The target is ergosterol biosynthetic protein 28 from flowering plants (Mesangiospermae): MKALGYWLMVVGSLRLASVWFGFFNIWALRLAVFSQTTMSEVHGRTFGVWTLLTCTLCFLCAFNLENKPLYLATFLSFIYALGHFLTEYLFYQTMTIANLSTVGFFAGTSIVWMLLEWNSLEQPHSKLS

The starting design is an 83-residue minibinder: QRRRRRRRRRRIRRRIKRILLIMAIFGAPNAKKQLDEVKEELRNNENDGEEAEQLKQALIAAEFIVAAYLAAVRILTTVILDD

The site is a largely helical, hydrophobic surface. The binder's first helix lies against target residues Phe105, Thr109, Leu116 and Glu117. Its second runs from the target's Trp27, Asn25 and Phe21, past Leu14 and Phe106, to Trp7 and Trp113. All structures and binding effects here are computed, with nothing measured experimentally. Each round alters the best design so far, called the parent.

Problem: Does Q54R favour or disfavour binding to the target?

Solution: It is predicted to do neither, and the parent stays. Glutamine and arginine at this second-helix position both rest against target Trp27, probably because each offers a stretch of methylene groups to the ring.

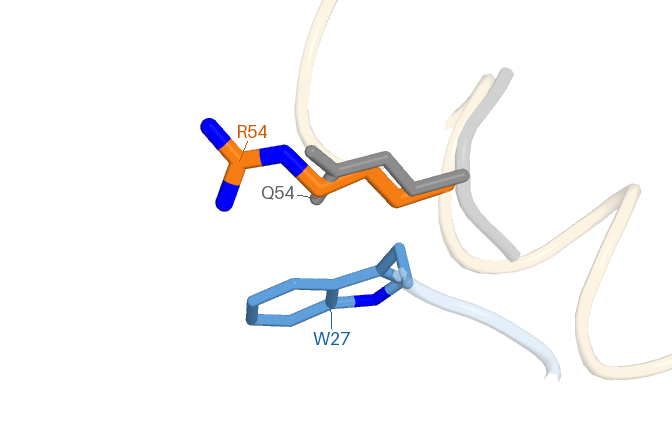
Q54R beside target Trp27, with the old side chain in grey, the new one in orange and the target in blue. The close-ups each come from a single predicted structure, whose polar contacts are dashed; a bond that most other predictions lack is treated as absent in the text.

Problem: What is the impact of A68G on binding strength?

Solution: Predicted binding strength increases, and this becomes the parent. Ala68, in the second helix, presses against target Leu14 and Phe106, whereas glycine only grazes these and Val10. Removing the methyl group may let the helix settle more comfortably, though the contacts alone do not explain the gain.

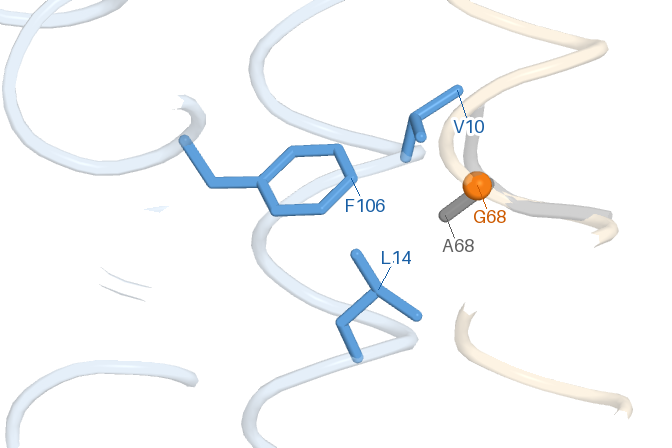
A68G with target Val10, Leu14 and Phe106.

Problem: How would you describe the impact of I16L+L20T+M23V+Q34V on binding?

Solution: Strongly negative, by prediction, so the parent stays. In the first helix, Ile16, Leu20 and Met23 meet target Leu116, Thr109 and Phe105 respectively, while Gln34 brushes target Ala98. The variant cannot be placed reliably. Shorter, beta-branched residues may lose reach and weaken the helix, but no substitution can be singled out.

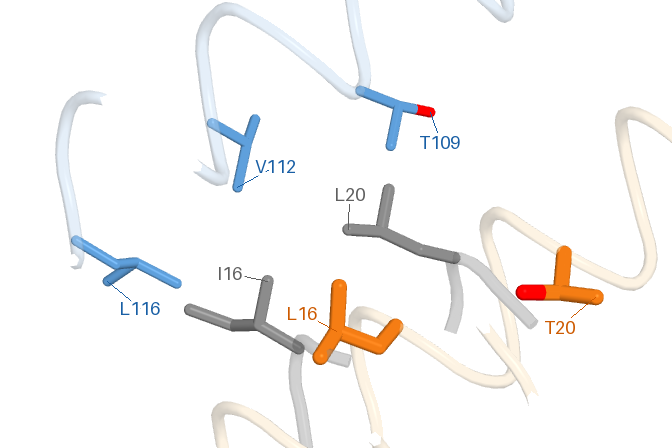
I16L and L20T with target Thr109, Val112 and Leu116.

Problem: With Gly68 in the binder, does Q54R favour or disfavour binding?

Solution: Again it does neither in the model, and it is not kept. Arginine takes over glutamine's contact with target Trp27, and its charge finds no new partner.

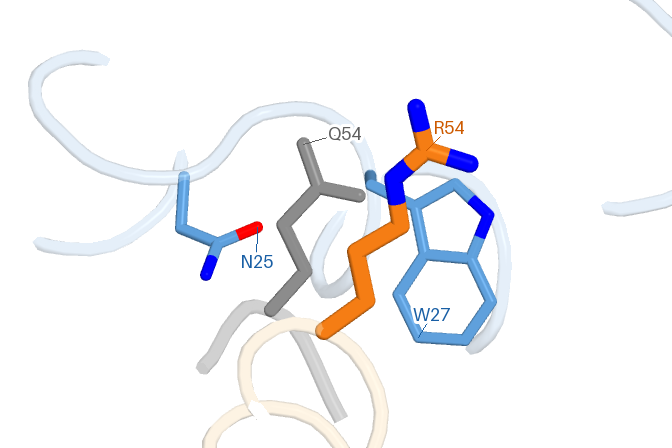
Q54R with target Asn25 and Trp27.

Problem: What does E53I+Q57N+I60L+L76I do to binding strength?

Solution: Computed binding strength falls sharply, and the parent stands. Binder Glu53 has no steady partner, but Gln57, Ile60 and Leu76 touch target Asn25, Phe21 and Trp113 respectively. No dependable bound arrangement emerges afterwards. Even conservative changes of length and branching may spoil a fit when combined.

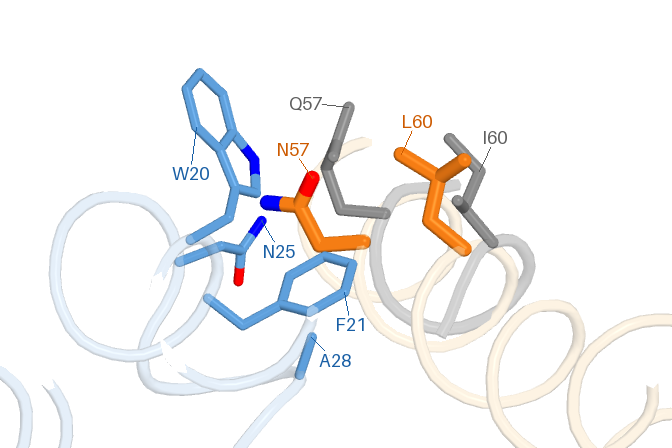
Q57N and I60L, overlaid on the parent's pose, with target Trp20, Phe21, Asn25 and Ala28.

Problem: How would you describe the effect of M23K?

Solution: Negligible, the model suggests, so Met23 stays. Lysine keeps the contact with target Phe105, plausibly because its long hydrocarbon stem can stand in for methionine. Binder Phe64 also picks up target Leu14, without evident benefit.

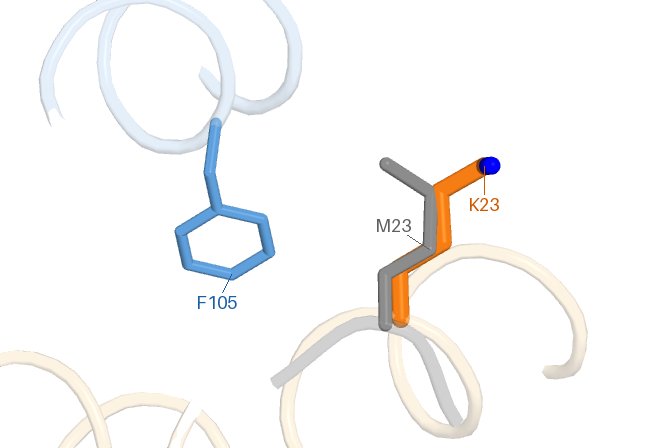
M23K with target Phe105.

Problem: Does I60F favour or disfavour binding?

Solution: It is predicted to disfavour binding and is dropped. Binder Ile60 sits against target Phe21, whereas phenylalanine hardly meets it, and a new contact between binder Phe64 and target Leu14 does not compensate. The larger ring seems to fit poorly in this parent.

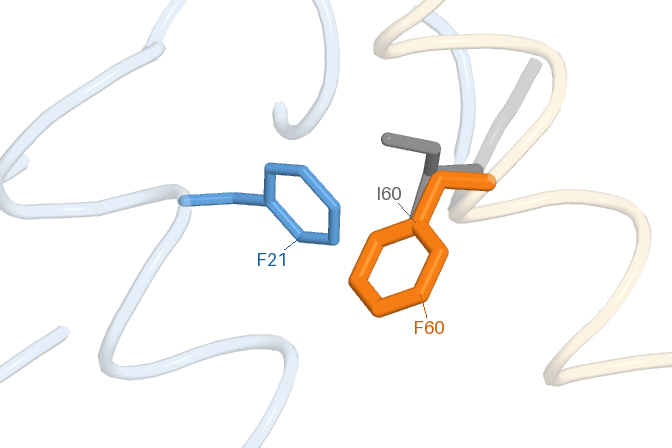
I60F with target Phe21.

Problem: What is the impact of K17F+L20M+Q54R+A58M on binding strength?

Solution: Modelled binding strength increases, and all four substitutions join Gly68 in the new parent. In the first helix, Lys17 gives up a salt bridge to target Glu117, and Phe17 lies against target Trp113 and Leu116 instead. Met20 keeps target Thr109 and adds Val112. In the second helix, Arg54 stays on target Trp27, while Met58 extends from that ring to target Leu31.

Binder Gln34, Gln57 and Ala61 also gain contacts with target Leu31, Trp27 and Ala28 respectively. Wider hydrophobic coverage is a likely reason for the improvement, but the credit belongs to the group.

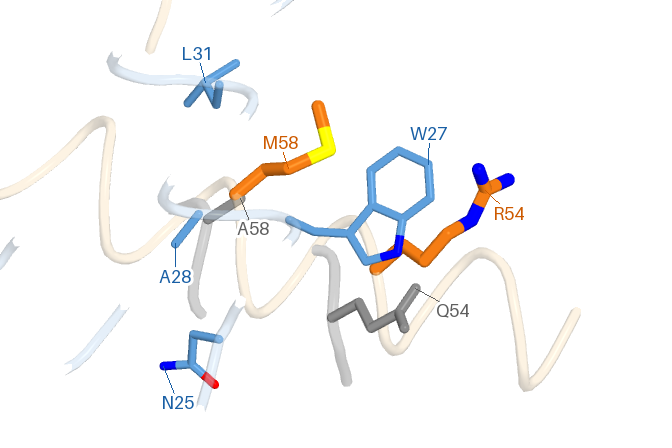
A58M and Q54R with target Asn25, Trp27, Ala28 and Leu31.

Problem: How would you describe the impact of Q57L+Y69I+A72W+I75V?

Solution: The prediction is strongly negative, and the parent is retained. Binder Gln57 meets target Asn25 and Trp27; Tyr69 covers target Thr102, Phe105 and Phe106; Ala72 tucks against target Trp7 and Phe105; and Ile75 reaches target Tyr6, Trp7, Val10 and Trp113. The variant has no trustworthy placement. Tryptophan may crowd position 72 while the smaller residues at 69 and 75 leave gaps, but these effects cannot be separated.

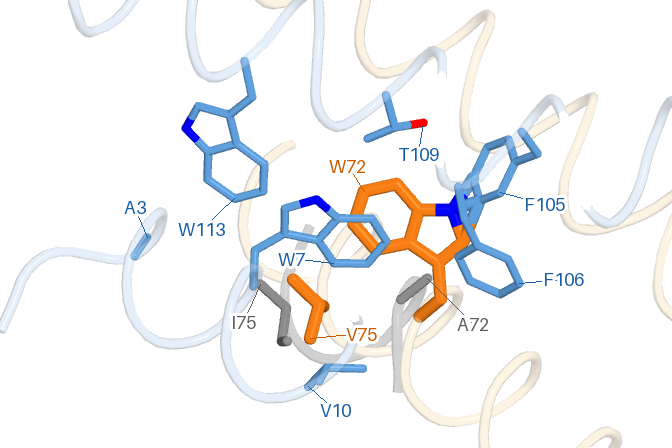
A72W and I75V with target residues including Trp7, Val10, Phe105 and Trp113.

Problem: Does Q34M+Q57K+F64L+I65V favour or disfavour binding?

Solution: It is expected to disfavour binding and is set aside. Binder Met34 keeps target Leu31, but Lys57 holds only target Asn25, losing Trp27. Position 64 shifts from target Ala17 to Phe21. Where Ile65 meets target Ala32 and Thr102, valine merely skims the latter. Thinner packing along the second helix may be the combined cost.

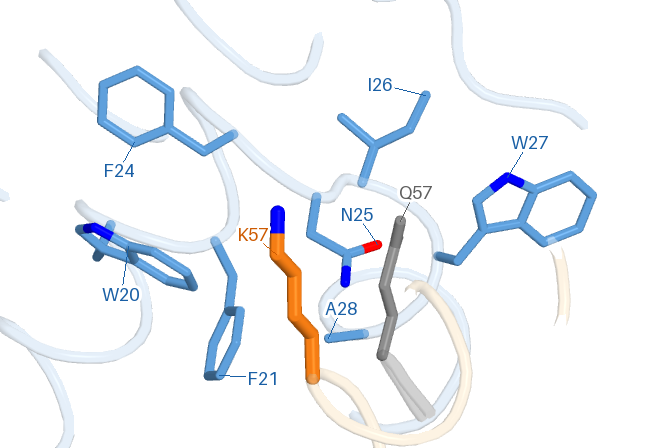
Q57K with target residues including Phe21, Asn25 and Trp27.

Problem: What does Q57L alone do to binding strength?

Solution: Predicted binding strength decreases, so Gln57 stays. Like lysine in the previous round, leucine keeps target Asn25 but loses Trp27. Glutamine's slender, neutral, polar side chain may suit this spot beside a target loop better.

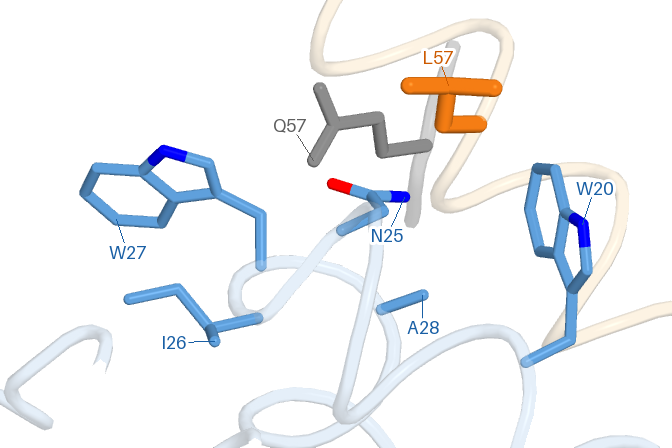
Q57L with target Trp20, Asn25, Ile26, Trp27 and Ala28.

Problem: How would you describe the impact of N44R on binding?

Solution: Negligible, as computed, and the parent is unchanged. Neither asparagine nor arginine at this first-helix position makes lasting contact with the target, which probably explains the indifference.

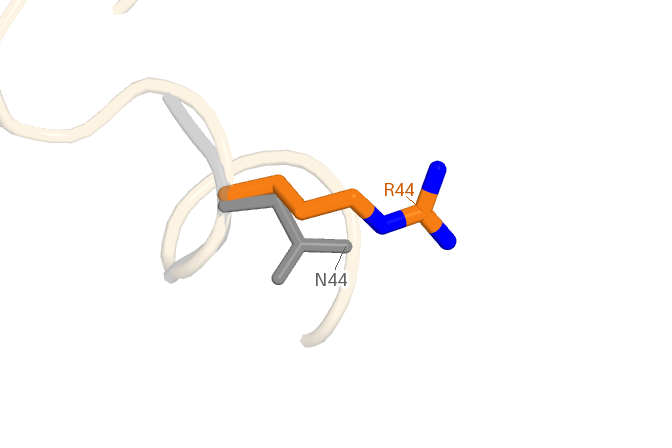
N44R, with no target residue near enough to draw.

Problem: Does Q34R+M58A+I60F+F64V favour or disfavour binding?

Solution: It does neither in the prediction, and the parent stays. Several contacts become faint: Arg34 with target Leu31, Ala58 with target Trp27 and Leu31, and Val64 with target Ala17, alongside a light touch on Leu14. Binder Gln57, Ala61 and Ile65 lose target Trp27, Ala28 and Ala32 respectively. Phe60 does sit against target Phe21 this time, so its fit may depend on its neighbours. The contacts do not explain why these losses cost so little.

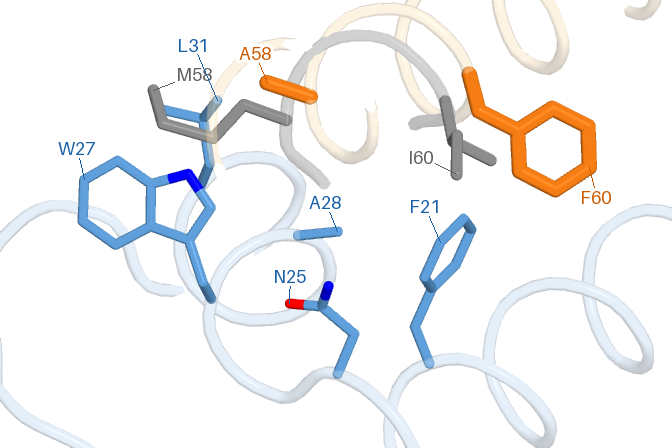
M58A and I60F with target Phe21, Asn25, Trp27, Ala28 and Leu31.

Problem: What is the impact of R13F+F64Y+A71G+A72S on binding strength?

Solution: Computed binding strength drops steeply, and the variant is discarded. Binder position 13 trades a salt bridge with target Glu117 for contact with Leu116. Gly71 loses alanine's hold on target Val10, and binder Gln57 loses target Trp27. Tyr64 still meets target Ala17, and Ser72 target Trp7 and Phe105. The missing charge pair, lost packing and a hydroxyl in hydrophobic surroundings could all contribute.

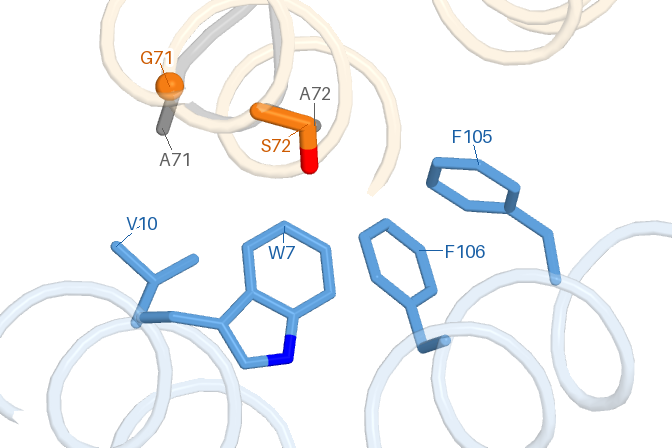
A72S and A71G with target Trp7, Val10, Phe105 and Phe106.

Problem: How would you describe the effect of F17D+M20A+M23S+A72V?

Solution: Strongly negative, according to the model, so nothing is carried forward. The parent's Phe17, Met20 and Met23 cover target Trp113, Leu116, Thr109, Val112 and Phe105, and its Ala72 meets target Trp7 and Phe105. No convincing complex is found for the variant. Small or polar residues probably strip the first helix of its hydrophobic face, and valine may crowd position 72.

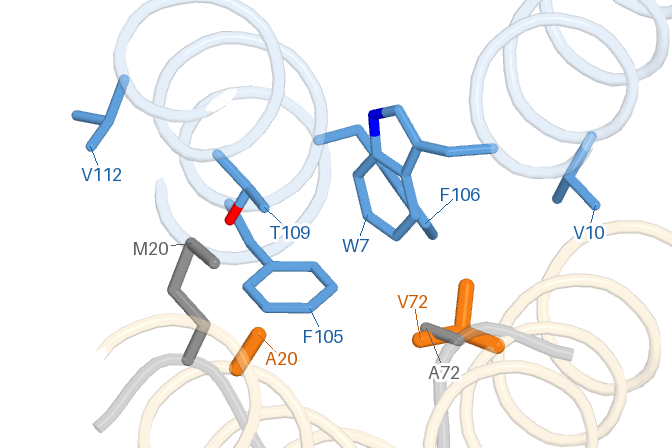
A72V and M20A with target Trp7, Val10, Phe105, Phe106, Thr109 and Val112.

Problem: Does M23F favour or disfavour binding?

Solution: It is predicted to do neither, so Met23 remains. Phenylalanine contacts target Phe105, as methionine and lysine do, suggesting that various side chains with enough hydrocarbon surface serve here.

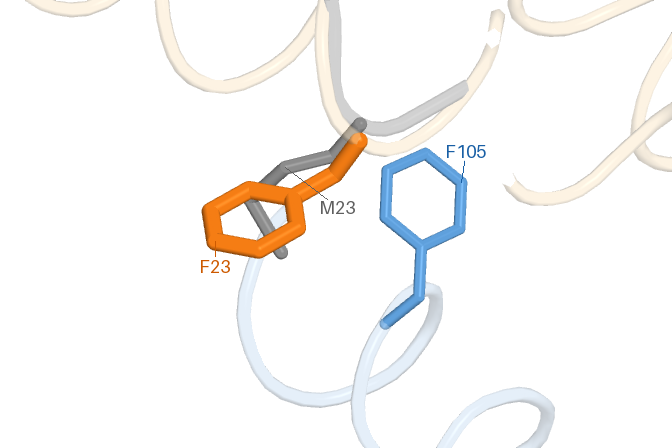
M23F with target Phe105.

The best design overall comes from round eight, carries K17F+L20M+Q54R+A58M+A68G, and is predicted to bind far better than the start, with a confidently modelled interface: QRRRRRRRRRRIRRRIFRIMLIMAIFGAPNAKKQLDEVKEELRNNENDGEEAERLKQMLIAAEFIVAGYLAAVRILTTVILDD

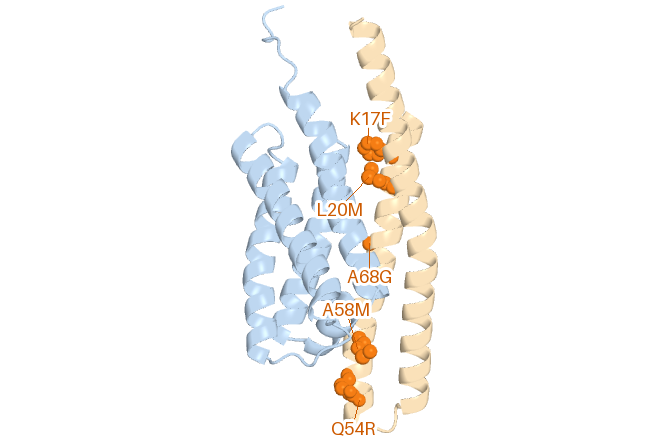
The final complex, with the target in pale blue, the binder in pale orange and the side chains that differ from the start as orange spheres.

The predictions favour two helices presenting a broad hydrophobic face. On the first, that means large nonpolar residues: Ile16 and Phe17 over the target's Leu116 and Trp113 patch, and Met20 over target Thr109 and Val112. Arg13 supplies a positive charge opposite target Glu117, while position 23 accepts methionine, lysine or phenylalanine against target Phe105.

On the second helix, single substitutions support glycine over alanine at 68, glutamine over leucine at 57 and, depending on context, isoleucine over phenylalanine at 60. Grouped changes suggest, less firmly, keeping small alanines at 71 and 72 against target Val10, Trp7 and Phe105, with bulkier Ile65, Tyr69, Ile75 and Leu76 around them. Met58 extends coverage to target Leu31, though it may be dispensable, and positions 44 and 54 take arginine with little effect. The predictions argue against shortening or polarising several hydrophobic contact residues at once, and against reshaping the close fit around binder position 72.